The target is a cupin type-2 domain-containing protein from Kitasatospora.

Target sequence: MPGYRSIAPEAPQAAPDPAAPCALLTAAGSVGTGGAAAVGVIDAAPVLAAGFSAGPLDLTAVGRPGGTSLSLRRVDIAPGQSTGWHYHPGPMVVIVGSGTLTLTSAEGTVERPTGSAFVEAAGPGHVHNGHNTGSETVSLFTLSFMPPGVPMSFPVPAPDWALG

Starting binder: SKEAEKGMKQFAKLLEQNPGIIIVLYALLFENPEKVSKKERAAFFRVLRKAYEYVDDPDVKKQLQAVIDQEQ

Predicted complex (target, then binder):
Amino acid sequence: MPGYRSIAPEAPQAAPDPAAPCALLTAAGSVGTGGAAAVGVIDAAPVLAAGFSAGPLDLTAVGRPGGTSLSLRRVDIAPGQSTGWHYHPGPMVVIVGSGTLTLTSAEGTVERPTGSAFVEAAGPGHVHNGHNTGSETVSLFTLSFMPPGVPMSFPVPAPDWALG
Amino acid sequence: SKEAEKGMKQFAKLLEQNPGIIIVLYALLFENPEKVSKKERAAFFRVLRKAYEYVDDPDVKKQLQAVIDQEQ
Repeated sequence: MPGYRSIAPEAPQAAPDPAAPCALLTAAGSVGTGGAAAVGVIDAAPVLAAGFSAGPLDLTAVGRPGGTSLSLRRVDIAPGQSTGWHYHPGPMVVIVGSGTLTLTSAEGTVERPTGSAFVEAAGPGHVHNGHNTGSETVSLFTLSFMPPGVPMSFPVPAPDWALG
Repeated sequence: SKEAEKGMKQFAKLLEQNPGIIIVLYALLFENPEKVSKKERAAFFRVLRKAYEYVDDPDVKKQLQAVIDQEQ
């Protein structure tokens, strides 16, 4: 048991936005008007669980001095809305809990239906935009593996390949 | 779909590399069940069952099975 780097309330304090309880304490936020920036929506989404790993996690992301901040969030995207163009500083697992996410990246546009999961890679080379083109709210549960003390998302202008 | 299958394979590989993710999902599903709707909970279990099909590591399969078996 003690060998697990738990997201549960193991308290390796010091890290910014650290061990919020694994207990899920808040309701999900929703993606509203076109005035809501993608970064603001994702960063402001309620944290459902959080943790900290002092050592490296074996992900395809580069290792981080100072550990990894883990958080689980719920992001709701209303019909017709999107996350906007952005990238993350660490990898993120996304589980689609309701609706269908239309996800556009350099590899093209794919639809991610309810009951699917995928991984968003880290870095400015992995710009993407999640859009709700349907009539149901899209709910996403995002498990993030981020450097401590930095924003979860970095907004960018639409990339050149998205304009074509 | 092929895109959904690709995503599930990526997720399954991540679970094998980072089995602590299973603990996080367990906490979401069972420690605060009121934070997830019944439909969303069902979607989570569909994801876990599908990931089980693609996970090769027997210890990770056992951990997944333990969570899946608690679906009620």

All structures and binding changes described here came from computer prediction, and none was measured in an experiment.

## Round 1: V47I

The V47I swap in the binder's third helix sharply reduced predicted binding. Valine had rested against target I95, G115, S116 and A117, whereas the isoleucine variant could not be placed reliably on the target. Isoleucine is only one carbon larger, so the spot may have had little spare room. The starting design remained the current lead.

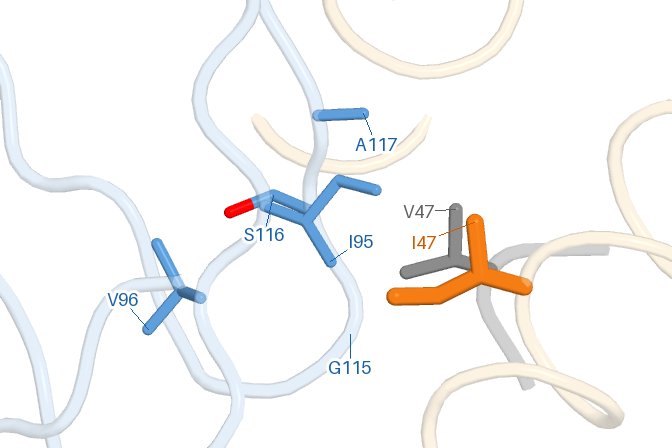
V47I near target I95, V96 and G115 to A117, with the old side chain gray, the new one orange and target residues blue. In every panel, a dashed line is a polar contact in that particular model; some don't hold up in repeat predictions, and the text doesn't count them.

## Round 2: A4N and V24L

Together, A4N in helix 1 and V24L in helix 2 ranked far higher, and this design became the current lead. Alanine had only grazed target R112, while asparagine hydrogen-bonded to R112 and to the backbone of target E111. Its amide can both donate and accept hydrogen bonds, which suits an exposed strand. At binder position 24, valine's contact with target L72 gave way to light leucine contacts with A49, L72 and L143. The binder also repositioned, and this round could not divide the credit between the swaps.

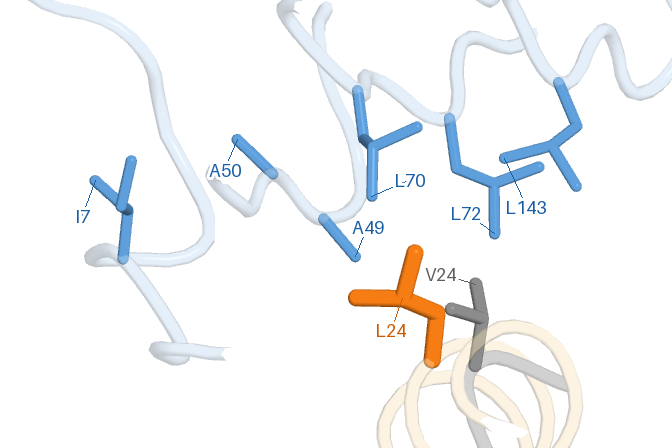
V24L among target I7, A49, A50, L70, L72 and L143.

## Round 3: F11L

Predicted binding was reduced by F11L in helix 1, and the swap was dropped. Phenylalanine had lain against target V93 and A117, but leucine only brushed those residues and V119. As the binder moved, its L24 gained packing with target L143 and its R46 bonded to the target T114 backbone, while its Q17 and L28 lost target D58 and L48, respectively. Leucine perhaps loosened the hydrophobic fit without offering another interaction in its place.

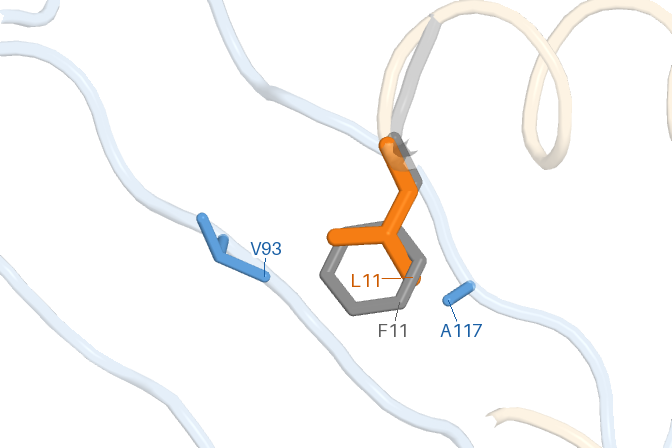
F11L beside target V93 and A117, with the old binder overlaid on the new pose.

## Round 4: Q17Y

Q17Y, at the end of helix 1, ranked lower than the current lead. Both glutamine and tyrosine leaned on target D58, although the binder sat differently after the swap. The ring found no new partner, and the contacts did not otherwise explain the decline. Glutamine stayed.

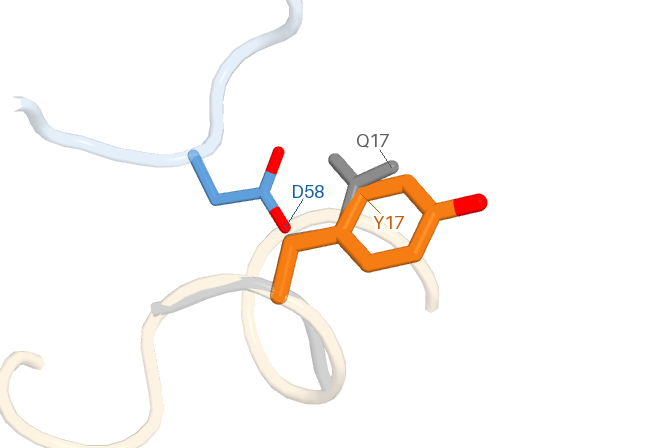
Q17Y next to target D58, with the old binder overlaid on the new pose.

## Round 5: Q17N and E40Y

Combining Q17N with E40Y had a strongly negative predicted effect, leaving no dependable model of the complex. Binder E40, in helix 3, had formed a salt bridge with target R74, hydrogen-bonded to S139 and lain against G97 and F141, though it was also near the like-charged D76. Tyrosine cannot make that salt bridge, which was a plausible cause. However, shortening binder Q17 might also have disturbed its contact with target D58. Neither swap was kept.

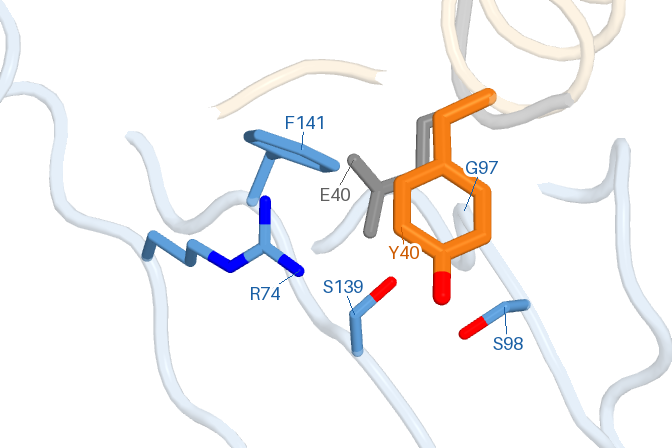
E40Y overlaid on the earlier pose, near target R74, G97, S98, S139 and F141.

## Round 6: Q10I and A43Y

The pair Q10I and A43Y ranked far lower and was discarded, with the binder's placement left uncertain. Binder Q10 in helix 1 had contacted target V119, and binder A43 in helix 3 had sat against target G97. Alanine facing glycine lets a helix approach a strand closely, so a tyrosine ring may not have fitted. The branched isoleucine at position 10 could have contributed too.

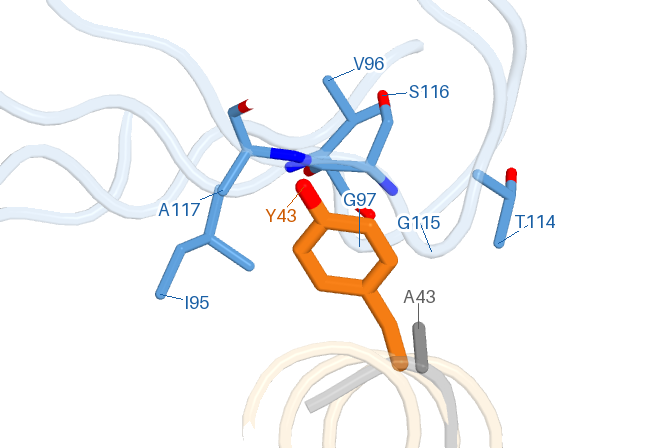
A43Y overlaid on the earlier pose, near target I95 to G97 and T114 to A117.

## Round 7: N4H and E40D

N4H with E40D was expected to reduce affinity greatly, and neither was adopted. No trustworthy arrangement emerged. Histidine might not have matched the geometry of binder N4's hydrogen bonds to target E111 and R112. Aspartate kept the charge of binder E40 but, being shorter, might have failed to reach target R74 and S139. Either change could have accounted for the result.

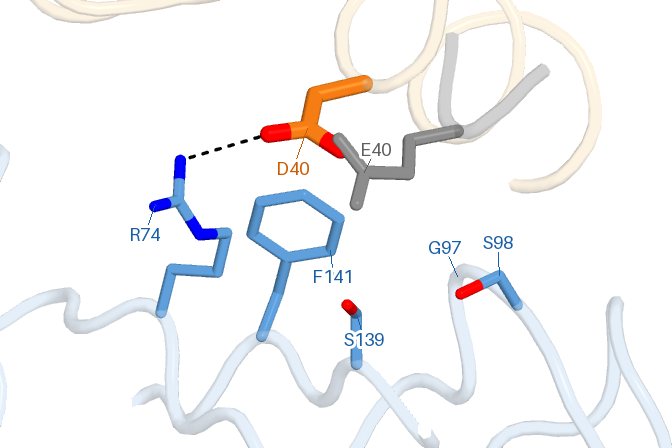
E40D with target R74, G97, S98, S139 and F141.

## Round 8: F11Y and A43S

Predicted binding fell steeply with F11Y and A43S, so the current lead stood. Each swap added a hydroxyl at a nonpolar contact: binder F11 had faced target V93 and A117, and binder A43 had faced target G97. Burying a hydroxyl without a hydrogen-bond partner is costly. That may have happened at either site, but the modelled complex was too uncertain to tell.

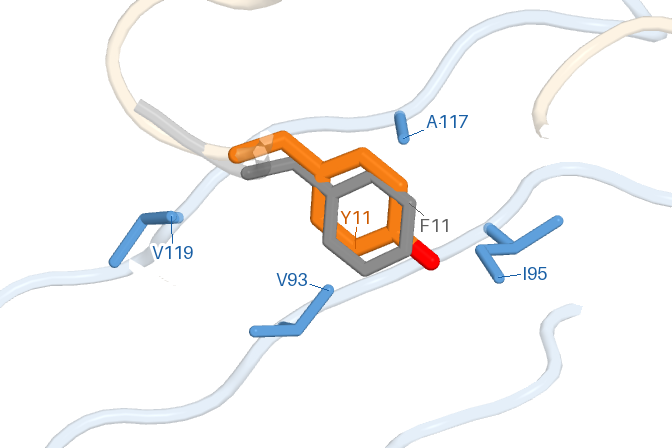
F11Y overlaid on the earlier pose, near target V93, I95, A117 and V119.

## Round 9: K35R and K50M

With K35R and K50M, predicted binding was essentially unchanged, and the pair was not carried forward. Binder position 35, in the loop before helix 3, hydrogen-bonded to target R74 through its own backbone, which arginine did just as lysine had. In helix 3, K50 had lacked a consistent partner, and methionine merely skimmed target G115. The interface had apparently gained and lost little.

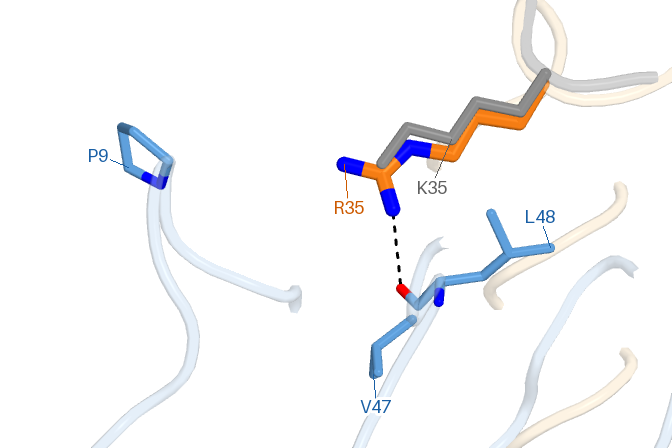
K35R with target P9, V47 and L48.

## Round 10: F11T

F11T improved predicted binding and became the current lead. Threonine gave up phenylalanine's contact with target V93, kept the one with A117 and added a hydrogen bond to the F118 backbone. Nearby, binder M8 formed a backbone-to-backbone hydrogen bond with target A117, and binder L14 took over the packing against V93.

The small polar side chain probably let helix 1 settle against this strand and bond to it. Leucine had no hydroxyl to offer, and tyrosine carried its hydroxyl much farther from the helix.

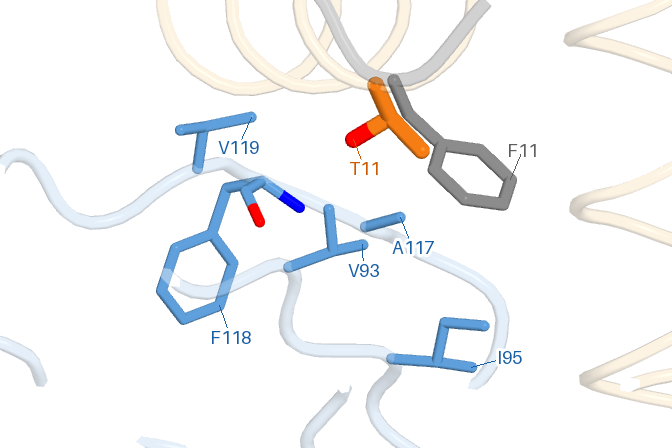
F11T among target V93, I95, A117, F118 and V119.

## Round 11: A27K

A27K in helix 2 ranked far lower and was rejected. The alanine had made no lasting contact with the target, yet the lysine variant had no credible docked position, so lost contacts did not explain the outcome. A long, charged side chain may have crowded the neighboring hydrophobic interface or disturbed the binder's own packing.

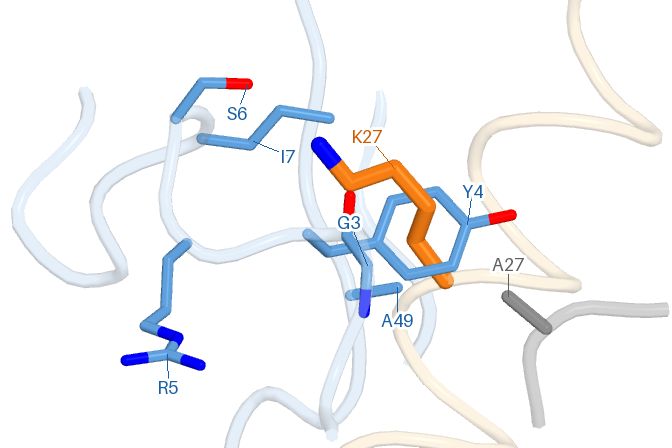
A27K overlaid on the earlier pose, near target G3 to I7 and A49.

## Round 12: E3L

The predicted effect of E3L, near the start of helix 1, was strongly negative, and glutamate was retained. It had touched target V110 and hydrogen-bonded through its backbone to target R112. Leucine could in principle do both, so these contacts did not account for the binder's failure to find a clear position. Losing a negative charge near the arginine was one possibility.

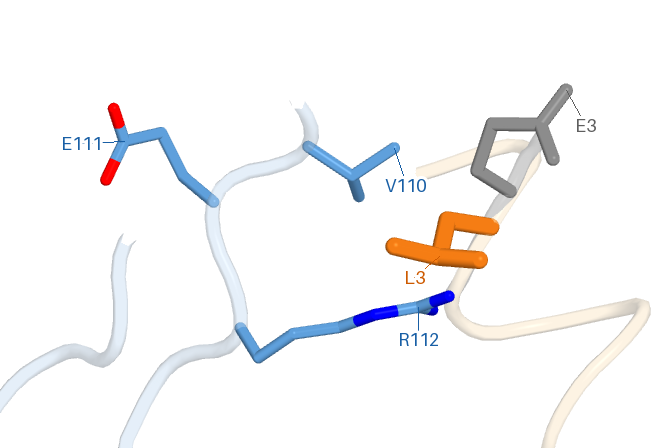
E3L overlaid on the earlier pose, beside target V110, E111 and R112.

## Round 13: R46F

Predicted binding was greatly reduced by R46F in helix 3, which was set aside. Arginine had lain along target G115, while the phenylalanine variant gave no reliable complex. A flexible side chain with a polar tip probably suited this exposed stretch of backbone better than a rigid, nonpolar ring.

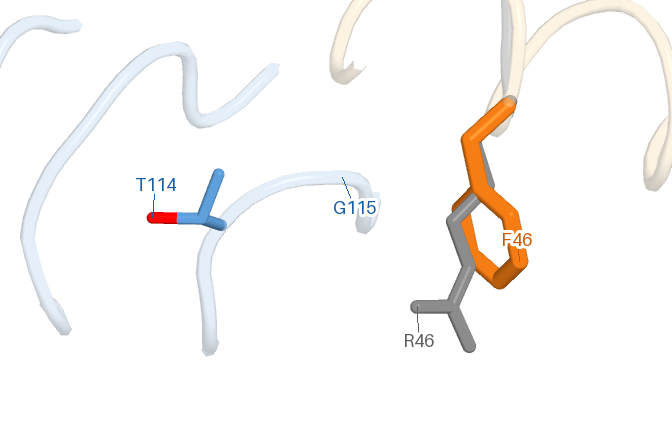
R46F overlaid on the earlier pose, beside target T114 and G115.

## Round 14: N4A

Reverting position 4 with N4A ranked far lower, so asparagine stayed. Alanine could not supply the side-chain hydrogen bonds to target R112 and the E111 backbone, and the binder's placement became doubtful. This isolated N4 as important to the current lead and suggested that it had contributed in round 2, without settling how much V24L had added.

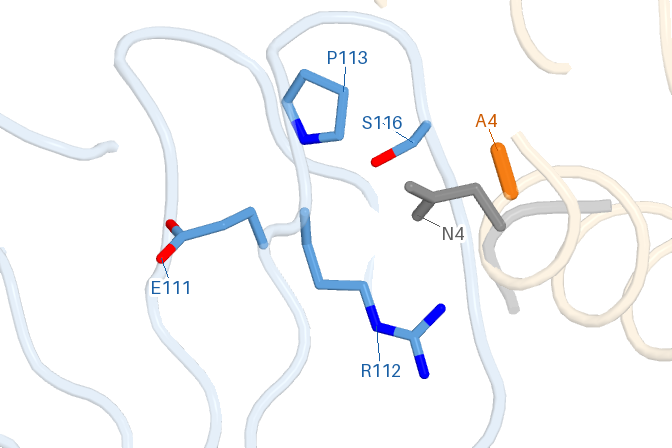
N4A overlaid on the earlier pose, near target E111, R112, P113 and S116.

## Round 15: F44L

F44L in helix 3 was expected to enhance affinity, and it became the current lead. Leucine nestled against target I95 and F141, just as phenylalanine had. The differences lay elsewhere: binder N18 gained target F145 and binder L24 gained target A49 and A50, while binder V47 lost target G115 and S116. A smaller hydrophobic residue may have kept the central contact while letting helix 2 sit more snugly.

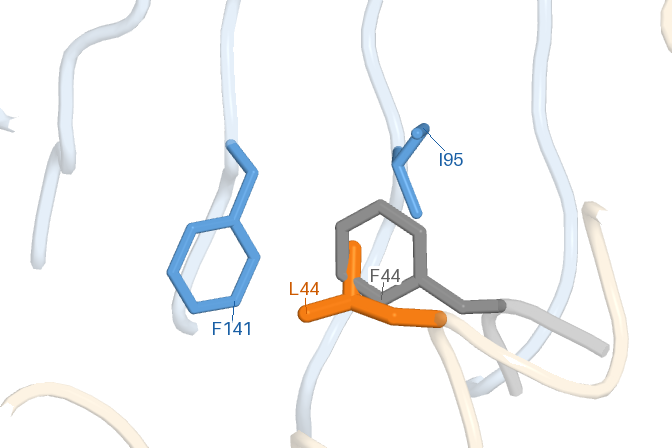
F44L against target I95 and F141.

## Round 16: Q17F and K39L

Q17F and K39L together caused a large drop in predicted binding and were not kept. Binder K39 in helix 3 had lain against target S98 and T114 and formed a salt bridge with E136, which leucine cannot do. Phenylalanine at binder position 17 put a ring where glutamine had met target D58, recalling the tyrosine of round 4. Without a convincing model of the complex, neither could be singled out.

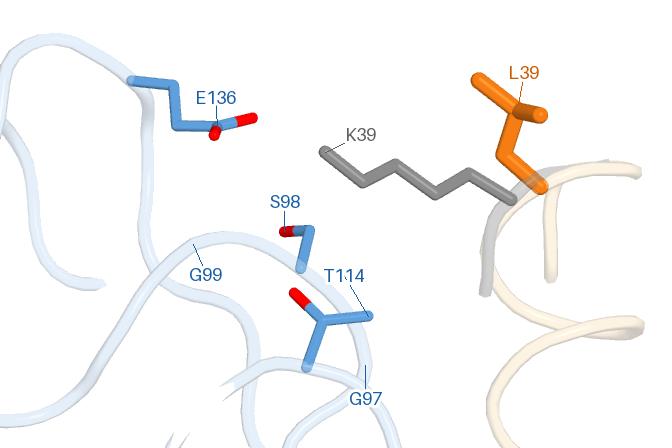
K39L overlaid on the earlier pose, near target G97 to G99, T114 and E136.

## Round 17: E3R and K35L

The design carrying E3R and K35L ranked far lower, had no well-defined placement and was discarded. Arginine reversed the charge of binder E3 near target R112, where repulsion would fit the earlier result with E3L. Leucine could in principle have preserved binder K35's backbone bond to target R74, but it made an exposed loop more hydrophobic. Their separate effects remained unknown.

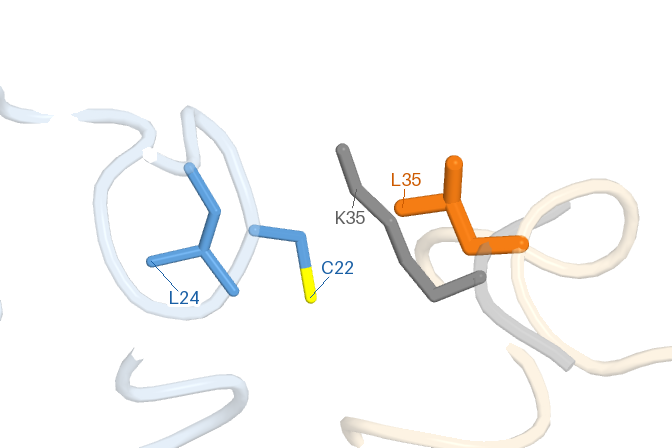
K35L overlaid on the earlier pose, with target C22 and L24.

## Round 18: A51V

A51V in helix 3 left predicted binding about the same and was not adopted. Neither residue made a persistent target contact, yet the binder moved. Its E3 lost target V110 and R112, its N4 traded the target E111 backbone for the A117 backbone and S116, and its L14 reached target P91. These changes appeared to offset one another.

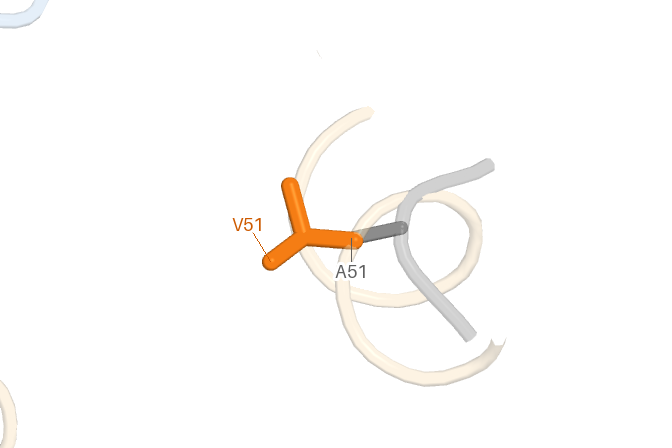
A51V, with no target residue close enough to be drawn.

## What the predictions favor

The best design overall came from round 15 and carried A4N, F11T, V24L and F44L. It ranked far higher than the start, and its interface was predicted with confidence.

Final binder: SKENEKGMKQTAKLLEQNPGIIILLYALLFENPEKVSKKERAALFRVLRKAYEYVDDPDVKKQLQAVIDQEQ

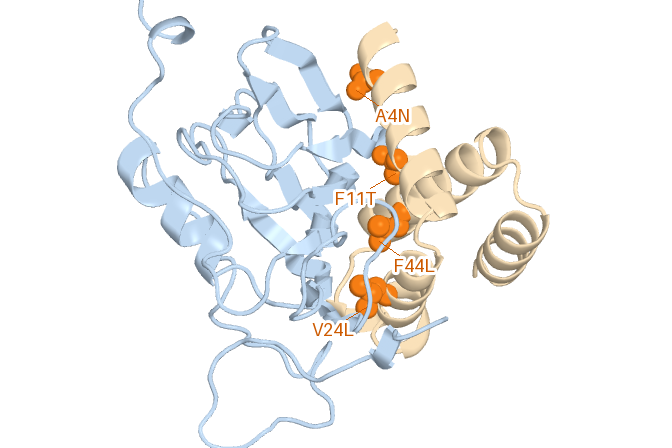
The final complex, with the target pale blue, the binder pale orange and side chains that differ from the start shown as orange spheres.

The predictions favored a hydrophobic center with moderately sized side chains. Binder I21, L24, L25 and L28 covered a target surface that included L48, A49, L72, F141, L143 and F145, though of these only position 24 was varied. Binder L44 and V47 met target I95, with leucine preferred to phenylalanine at 44 and valine to isoleucine at 47.

Along the target strands around E111 to F118, they favored short hydrogen-bonding side chains, namely asparagine at binder position 4 and threonine at 11. Glutamate at 3, glutamine at 17 and arginine at 46 each ranked above a more hydrophobic replacement tried alone. Binder K39 and E40 paired with target E136 and R74, and binder A43 fitted against target G97. These looked worth preserving, although they were only ever changed alongside another swap.

The modelled results argued against removing those polar contacts, putting aromatic rings at the polar rim, or adding bulk at binder position 47. They also argued against a long, charged residue at binder position 27, even though the alanine there showed no regular contact with the target.